# Editing a minibinder against an Actinomadura DUF4440 domain-containing protein

The starting design is a 68-residue, three-helix minibinder that rests its first and third helices against a DUF4440 domain-containing protein from Actinomadura. All structures and effects described here are computed, not measured.

Target sequence: MDFAETLISLEYELWTAMTAPTRREAFFEERLIDEGGLTVMAPLCMIDRETVLKEAAAAPPVLEFELDDPRVIRQTDDSALVVYMMTHRREGHPKLVGGVTSAYLRRDGKWWLAYHQVTPYGEA

Starting design: SSEEFAREIESKARAILRRYTDSEEASEALEELLEEAREKLKDSKIMPTMYTYEVIYVKLLEIIREAQ

The predicted pose of the binder on its target:
Amino acid sequence: MDFAETLISLEYELWTAMTAPTRREAFFEERLIDEGGLTVMAPLCMIDRETVLKEAAAAPPVLEFELDDPRVIRQTDDSALVVYMMTHRREGHPKLVGGVTSAYLRRDGKWWLAYHQVTPYGEA
Amino acid sequence: SSEEFAREIESKARAILRRYTDSEEASEALEELLEEAREKLKDSKIMPTMYTYEVIYVKLLEIIREAQ
Repeated sequence: MDFAETLISLEYELWTAMTAPTRREAFFEERLIDEGGLTVMAPLCMIDRETVLKEAAAAPPVLEFELDDPRVIRQTDDSALVVYMMTHRREGHPKLVGGVTSAYLRRDGKWWLAYHQVTPYGEA
Repeated sequence: SSEEFAREIESKARAILRRYTDSEEASEALEELLEEAREKLKDSKIMPTMYTYEVIYVKLLEIIREAQ
């Protein structure tokens, strides 16, 4: 069992999906949980699954990203956080540096993204 | 996706700025930033929050730093 490697791989899959609009939409359709109480959060707003899926197709693609030593913080056998600092650059935008927190829940053997917050704080 | 969503973001951005400065120059810079964002929302049939939100927040932090 190496669920830490699994969850870190999911975070890399998430950011890799951000590099292509159709992959971005497919990733969130497959992995983003839709139960009440857990939503994707950004520093100025909370965004629900429906809005994320609509916006995932239209957002400018990520052209480069780098995660800095992501860590998994186990909460239970079926829940964990993945936390890291990272940089990313979207087409037409400056490279940003920020922190990421993602929460995962396991249901029926599958890991679901329950919470994803990116908090940028500067240009890299 | 509505004017209510944009108003909430704008309200939060203004509240954050007032926490750090009374500068009229900073307030004017924020209003220019928010107006630019509103124009992008008018042109978009969807709201790319990752796109607009991240940059607005970083630029707000820059405005705060310049005012202090």

On binder helix 1, F5, I9 and K12 cover target strand residues L44 and C45, while binder loop residues I46 and T49 meet a target helix at A58 and E55. On helix 3, E54 hydrogen-bonds to target H88 and pairs with target R90. Binder V55, Y57, V58 and L61 lie across a target surface that includes P43, H93, L96, P120 and Y121.

Each candidate edits the working design, meaning the best binder so far, and is compared with it.

## Candidate 1

The variant with F to Y at position 5, Y to R at 53, E to G at 54 and E to L at 62 shows poorer predicted binding. It cannot be placed reliably on the target. Glycine cannot reproduce E54's polar contacts with target H88 and R90 and may loosen helix 3, but any of the edits could contribute.

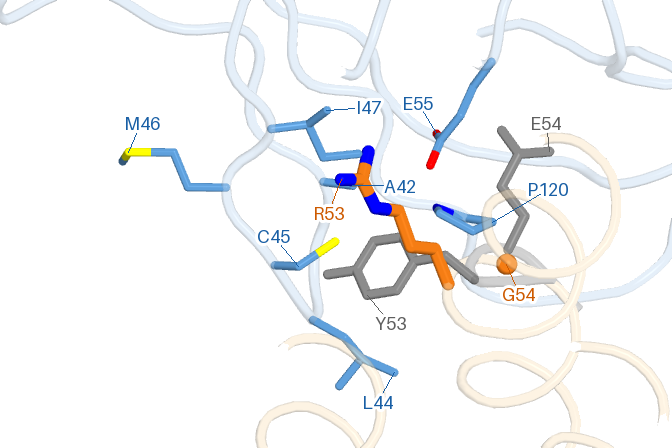
E to G at position 54 and Y to R at 53, overlaid on the earlier pose near target L44, C45 and P120, with old side chains gray, new ones orange and target residues blue. Only one of the repeated predictions is pictured each time, with dashes for its possible hydrogen bonds; the text goes by what most predictions agree on, which may be fewer bonds.

## Candidate 2

In this binder, E to K at position 62 does not appreciably alter predicted binding. The edit removes a negative charge near target E123, which looks helpful, but the pose is uncertain and no new salt bridge can be assumed. The starting design stays.

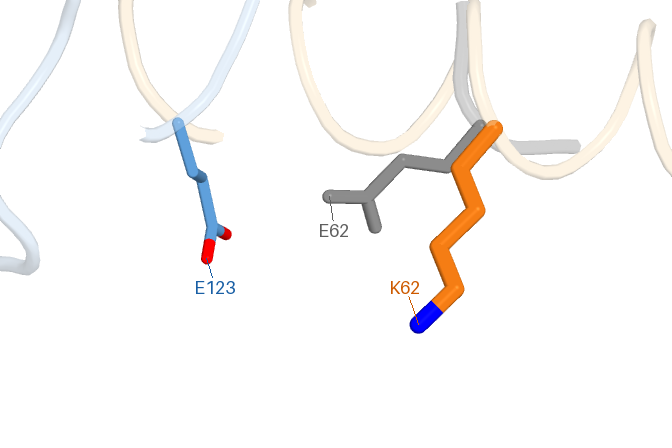
E to K at position 62, beside target E123.

## Candidate 3

What M to I at position 50 does to predicted binding is strengthen it greatly. Methionine only grazes target E55, whereas isoleucine settles against target M41, C45 and I47. Its compact, branched shape probably suits this hydrophobic strand surface. Binder I46 also gains a backbone hydrogen bond to target E55, although binder E54 loses its salt bridge. The edit is carried forward.

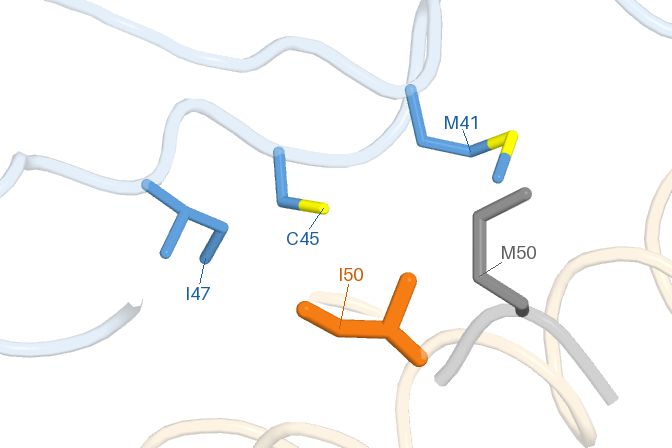
M to I at position 50 near target M41, C45 and I47, with the old binder overlaid on the new pose.

## Candidate 4

Modeled here are K to Y at position 12, Y to T at 53, K to H at 59 and L to V at 61, and they appear to impair binding severely. No dependable pose emerges. The edits may cost K12's hydrogen bond to the target L44 backbone, K59's salt bridge with target E123, or L61's contact with target Y121.

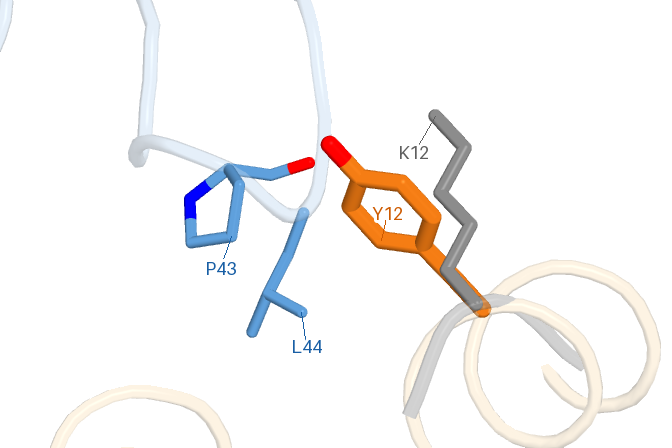
K to Y at position 12, overlaid on the earlier pose beside target P43 and L44.

## Candidate 5

The variant with I to A at position 46 and T to I at 52 shows much poorer predicted binding. Its placement is unresolved. In the working design, I46 leans on target T51 and E55, while T52 just brushes target H93. Alanine may leave the loop undersupported, though the two edits are not separated.

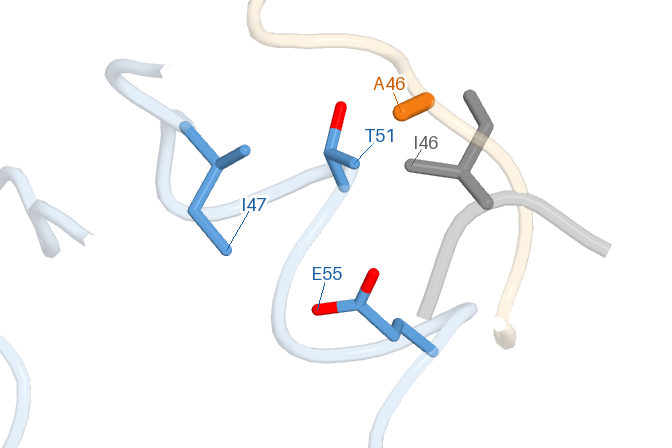
I to A at position 46, with target I47, T51 and E55.

## Candidate 6

In this binder, F to L at position 5, E to D at 25, L to A at 41 and E to Q at 62 together boost predicted binding. Only position 5 touches the target steadily: phenylalanine meets target C45 and I47, and leucine meets I47 and E55. Binder I9 now reaches target C45, though binder K12 loses its hydrogen bond. The smaller leucine may let helix 1 reseat. All four edits are kept.

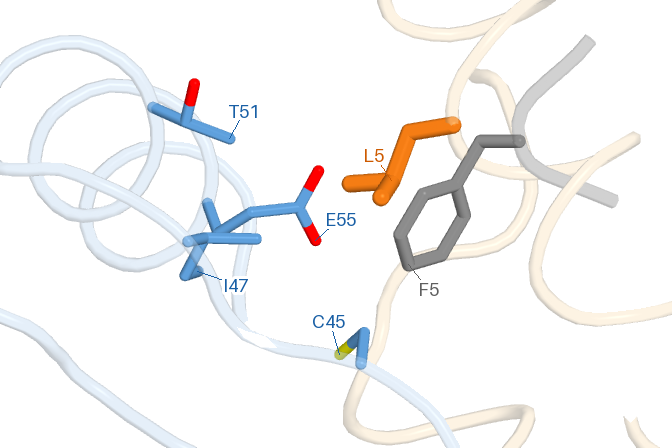
F to L at position 5, with target C45, I47, T51 and E55.

## Candidate 7

What I to M at position 9 and V to T at 55 do to predicted binding is weaken it sharply. Methionine keeps isoleucine's contacts with target L44 and C45. Threonine still touches target P94 but replaces valine's packing against target H93 with a hydrogen bond. That bond may not repay the cost of burying a hydroxyl, and methionine's flexibility could add a penalty.

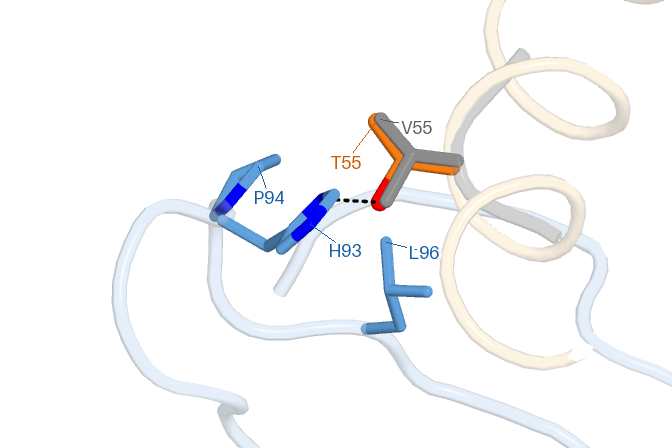
V to T at position 55, with target H93, P94 and L96.

## Candidate 8

The modeled edits are Y to K at position 51, Y to F at 57 and L to M at 61, and they appear to impair binding greatly. The variant has no trustworthy pose. In the working design, Y51 nestles among target M18, M41, E55, A59 and R90. Lysine would replace that broad ring with a positive charge near an arginine, a plausible contributor.

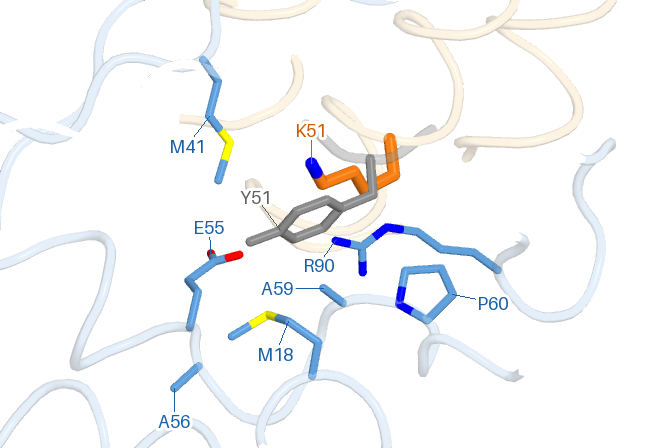
Y to K at position 51, among target M18, M41, E55, A59 and R90.

## Candidate 9

The variant with L to I at position 34, D to A at 43 and K to R at 59 shows better predicted binding. Arginine keeps lysine's salt bridge with target E123, and neither helix 2 position has a lasting target contact. Binder S1 gains a backbone hydrogen bond to target E55, but the contacts do not clearly explain the improvement. This becomes the working design.

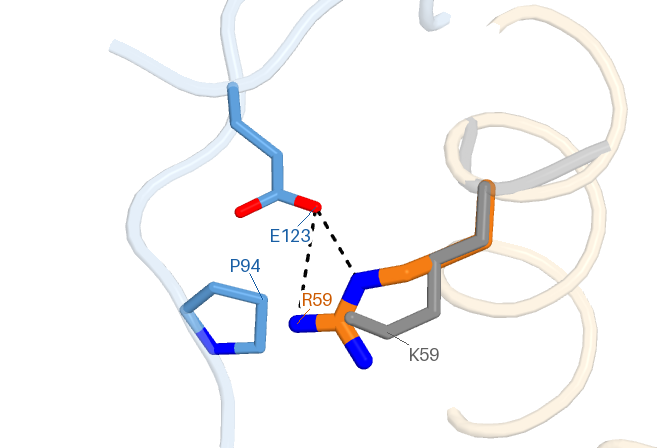
K to R at position 59, with target P94 and E123.

## Candidate 10

In this binder, S to D at position 11 and A to L at 13 boost predicted binding. Alanine scarcely reaches target L44, whereas leucine packs against it. Position 11 stays off the interface, so the added hydrophobic contact is the likelier cause, though it is not tested alone. Both edits are carried forward.

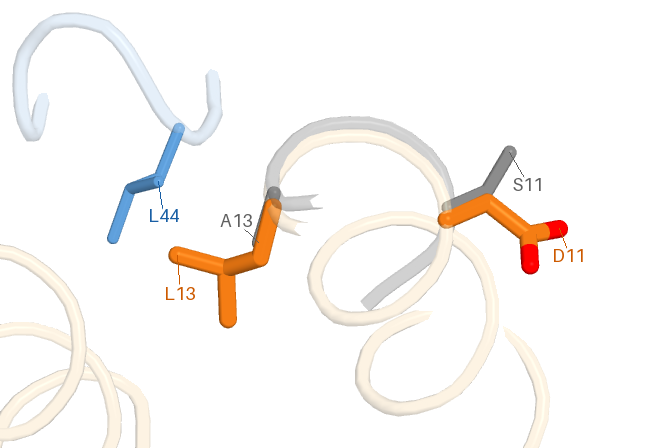
A to L at position 13 and S to D at 11, with target L44.

## Candidate 11

What Y to M at position 51 does to predicted binding is weaken it. Tyrosine touches target M41, E55, A56, A59 and R90, while methionine retains only A59 and R90. A slender chain apparently cannot fill the space that the ring occupies.

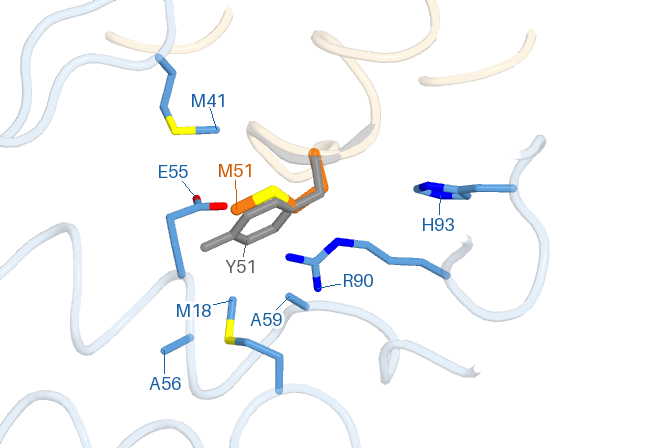
Y to M at position 51, among target M41, E55, A56, A59 and R90.

## Candidate 12

Modeled in this case are K to V at position 40, I to L at 50 and Y to F at 51, and they appear to impair binding. Position 40 stays off the interface. Leucine keeps isoleucine's contacts and adds target C45, while phenylalanine trades target A56 for P60. Altered branching or the missing hydroxyl may matter, but such similar contacts leave the cause unclear.

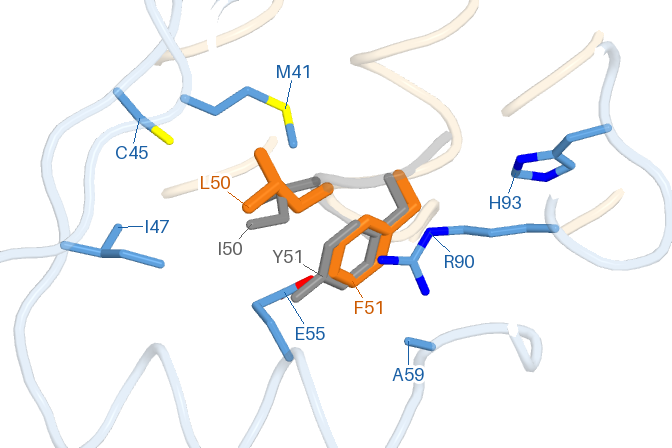
Y to F at position 51 and I to L at 50, with target M41, C45, E55 and R90.

## Candidate 13

The variant with I to M at position 9, Y to F at 51, E to Y at 54 and V to P at 58 shows much poorer predicted binding. No convincing arrangement is found. Proline probably distorts helix 3 where V58 meets target L96, P120 and G122, and tyrosine may crowd E54's site beside target M41.

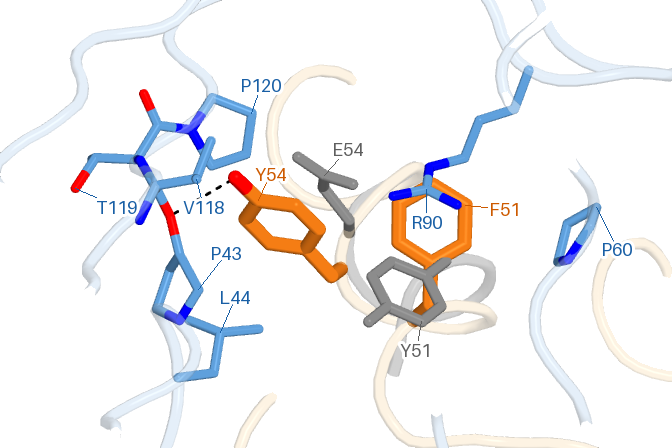
Y to F at position 51 and E to Y at 54, with target P43, L44, R90 and P120.

## Candidate 14

In this binder, I to Y at position 50, E to W at 54 and Y to M at 57 greatly reduce predicted binding. The new contacts cannot be assigned. Both I50 and E54 lie against target M41, so two large rings may overfill that area, while methionine removes the ring covering target P43, L44 and P120.

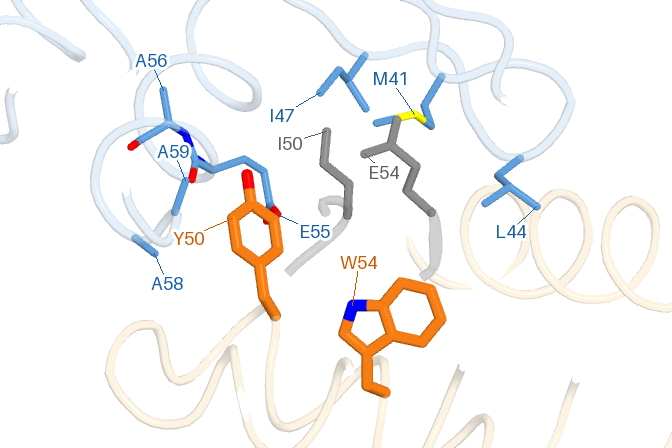
E to W at position 54 and I to Y at 50, overlaid on the earlier pose near target M41, L44, I47 and E55.

## Candidate 15

What Y to E at position 51, V to Q at 58 and R to N at 59 do to predicted binding is weaken it severely. Glutamate loses the ring's contacts with target M41, E55 and A56. Glutamine hydrogen-bonds to the target G122 backbone but leaves target L96 and P120, and asparagine forfeits the salt bridge with target E123. The new polar contact seems poor compensation for these losses.

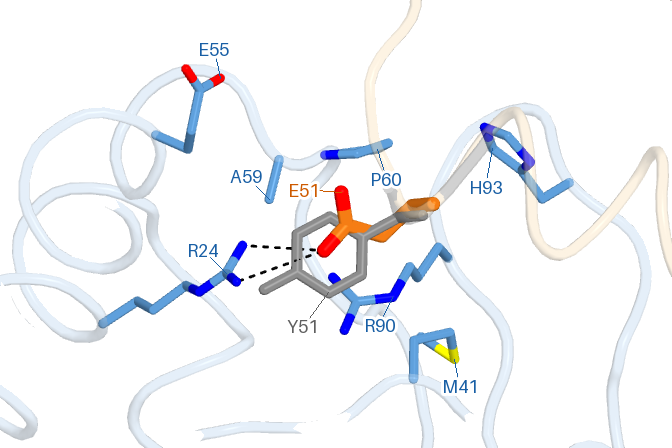
Y to E at position 51, with target M41, E55, A59, P60 and R90.

## Candidate 16

Modeled here are A to D at position 43, T to V at 49, I to M at 50 and R to K at 59, and they appear to impair binding greatly. Position 49 swaps packing against target A58 for a backbone hydrogen bond to target E55, and lysine keeps the salt bridge. Methionine adds contacts with target T39 and I47, so contacts alone do not explain the drop. As in candidate 3, shape at position 50 may matter more than reach.

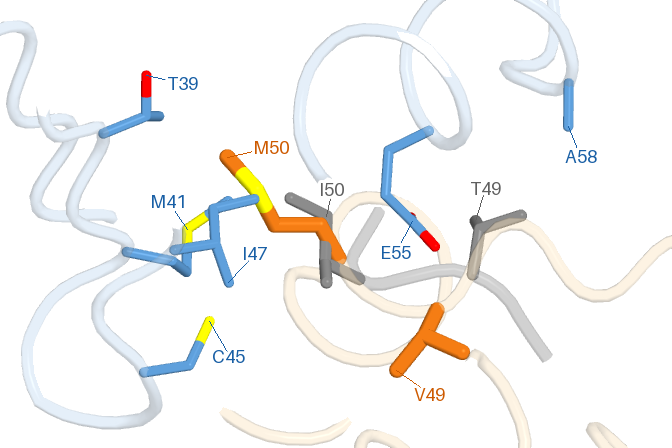
I to M at position 50 and T to V at 49, with target T39, M41, I47, E55 and A58.

## Candidate 17

The variant with K to I at position 40, T to S at 52, E to D at 54 and V to I at 58 shows much poorer predicted binding. Aspartate keeps glutamate's packing partners. Position 58 shifts from target L96 toward Y121, and binder L61 loses its contact with that tyrosine. The fit may be tight here, although these modest shifts hardly account for so large a loss.

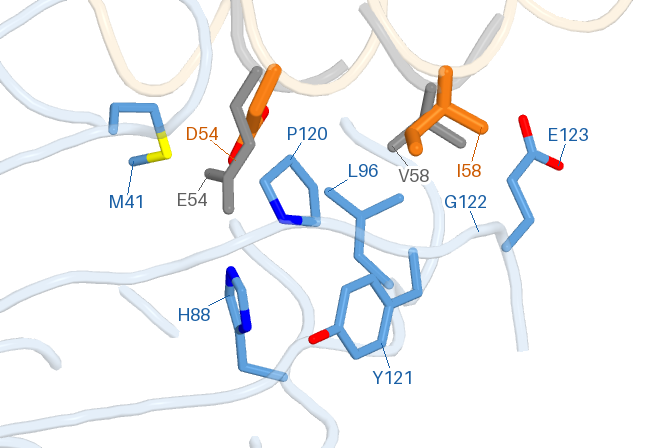
E to D at position 54 and V to I at 58, with target M41, L96, P120 and Y121.

## Candidate 18

In this binder, L to A at position 13, I to M at 50 and R to K at 59 sharply reduce predicted binding. The pose is indeterminate. All three edits restore starting residues, probably giving up leucine's reach to target L44 and isoleucine's fit against target M41.

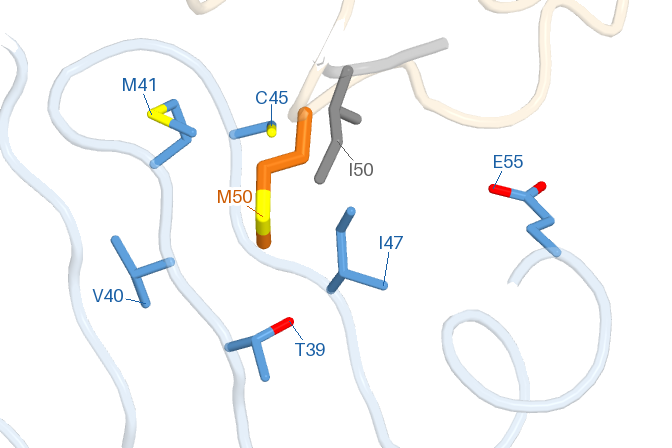
I to M at position 50, with target M41, C45, I47 and E55.

## Candidate 19

What L to W at position 5, T to N at 49, I to H at 50 and V to I at 55 do to predicted binding is weaken it greatly. Position 5 moves from target I47 and E55 to C45, position 49 loses target A58, and position 55 keeps its partners. Histidine hydrogen-bonds to target E55 but leaves target M41, and binder Y51 loses both. The bulkier residues may be displacing the central packing.

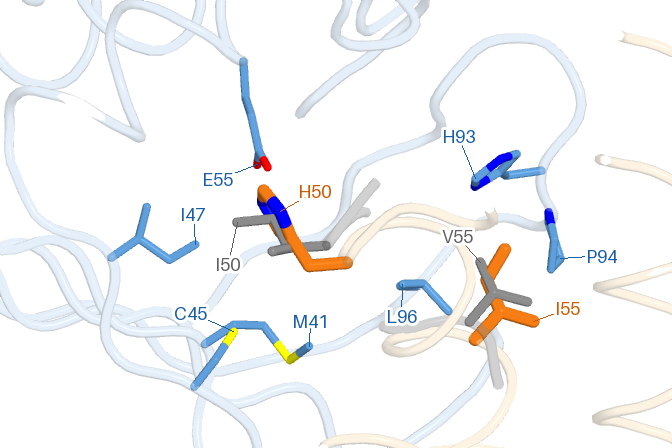
I to H at position 50 and V to I at 55, with target M41, C45, I47, E55, H93 and P94.

## What the target favors

The best design overall is candidate 10, which also carries the edits from candidates 3, 6 and 9. Its interface is modeled with confidence, and its predicted binding is far better than that of the starting design.

Final design: SSEELAREIEDKLRAILRRYTDSEDASEALEELIEEAREKAKASKIMPTIYTYEVIYVRLLQIIREAQ

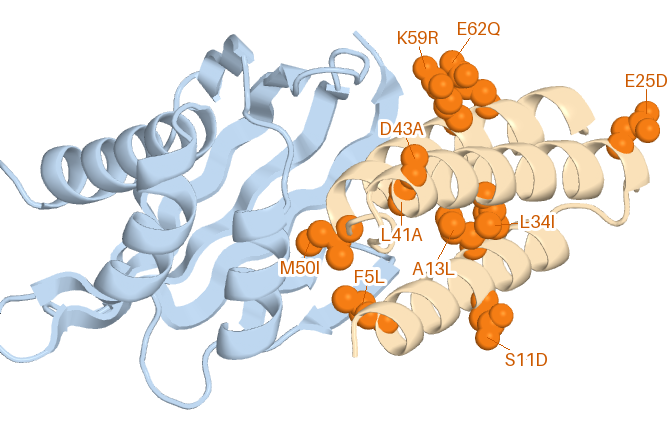
The final complex, with the target pale blue, the binder pale orange and side chains that differ from the start as orange spheres.

The predictions favor a largely hydrophobic interface centered on binder helix 3. Single edits give the clearest evidence: compact, branched isoleucine at position 50 beside target M41, and tyrosine at 51 spanning target M41, R90 and the helix from E55 to A59. Methionine does worse at both.

The remaining preferences come from grouped edits and are less certain. On binder helix 1, aliphatic L5, I9 and L13 cover target L44, C45 and I47, and in the loop T49 rests on target A58. On helix 3, the favored set is E54 against target M41 and L96, small valines at 55 and 58 against target H93 and P120, aromatic Y57 over target P43, and L61 on target Y121. Binder R59 supplies a positive charge for target E123.

The predictions disfavor combinations that put bulky rings at binder positions 50 or 54, charge at 51, polar side chains at 55 or 58, or glycine or proline within helix 3. They favor preserving close packing over trading it for a new hydrogen bond.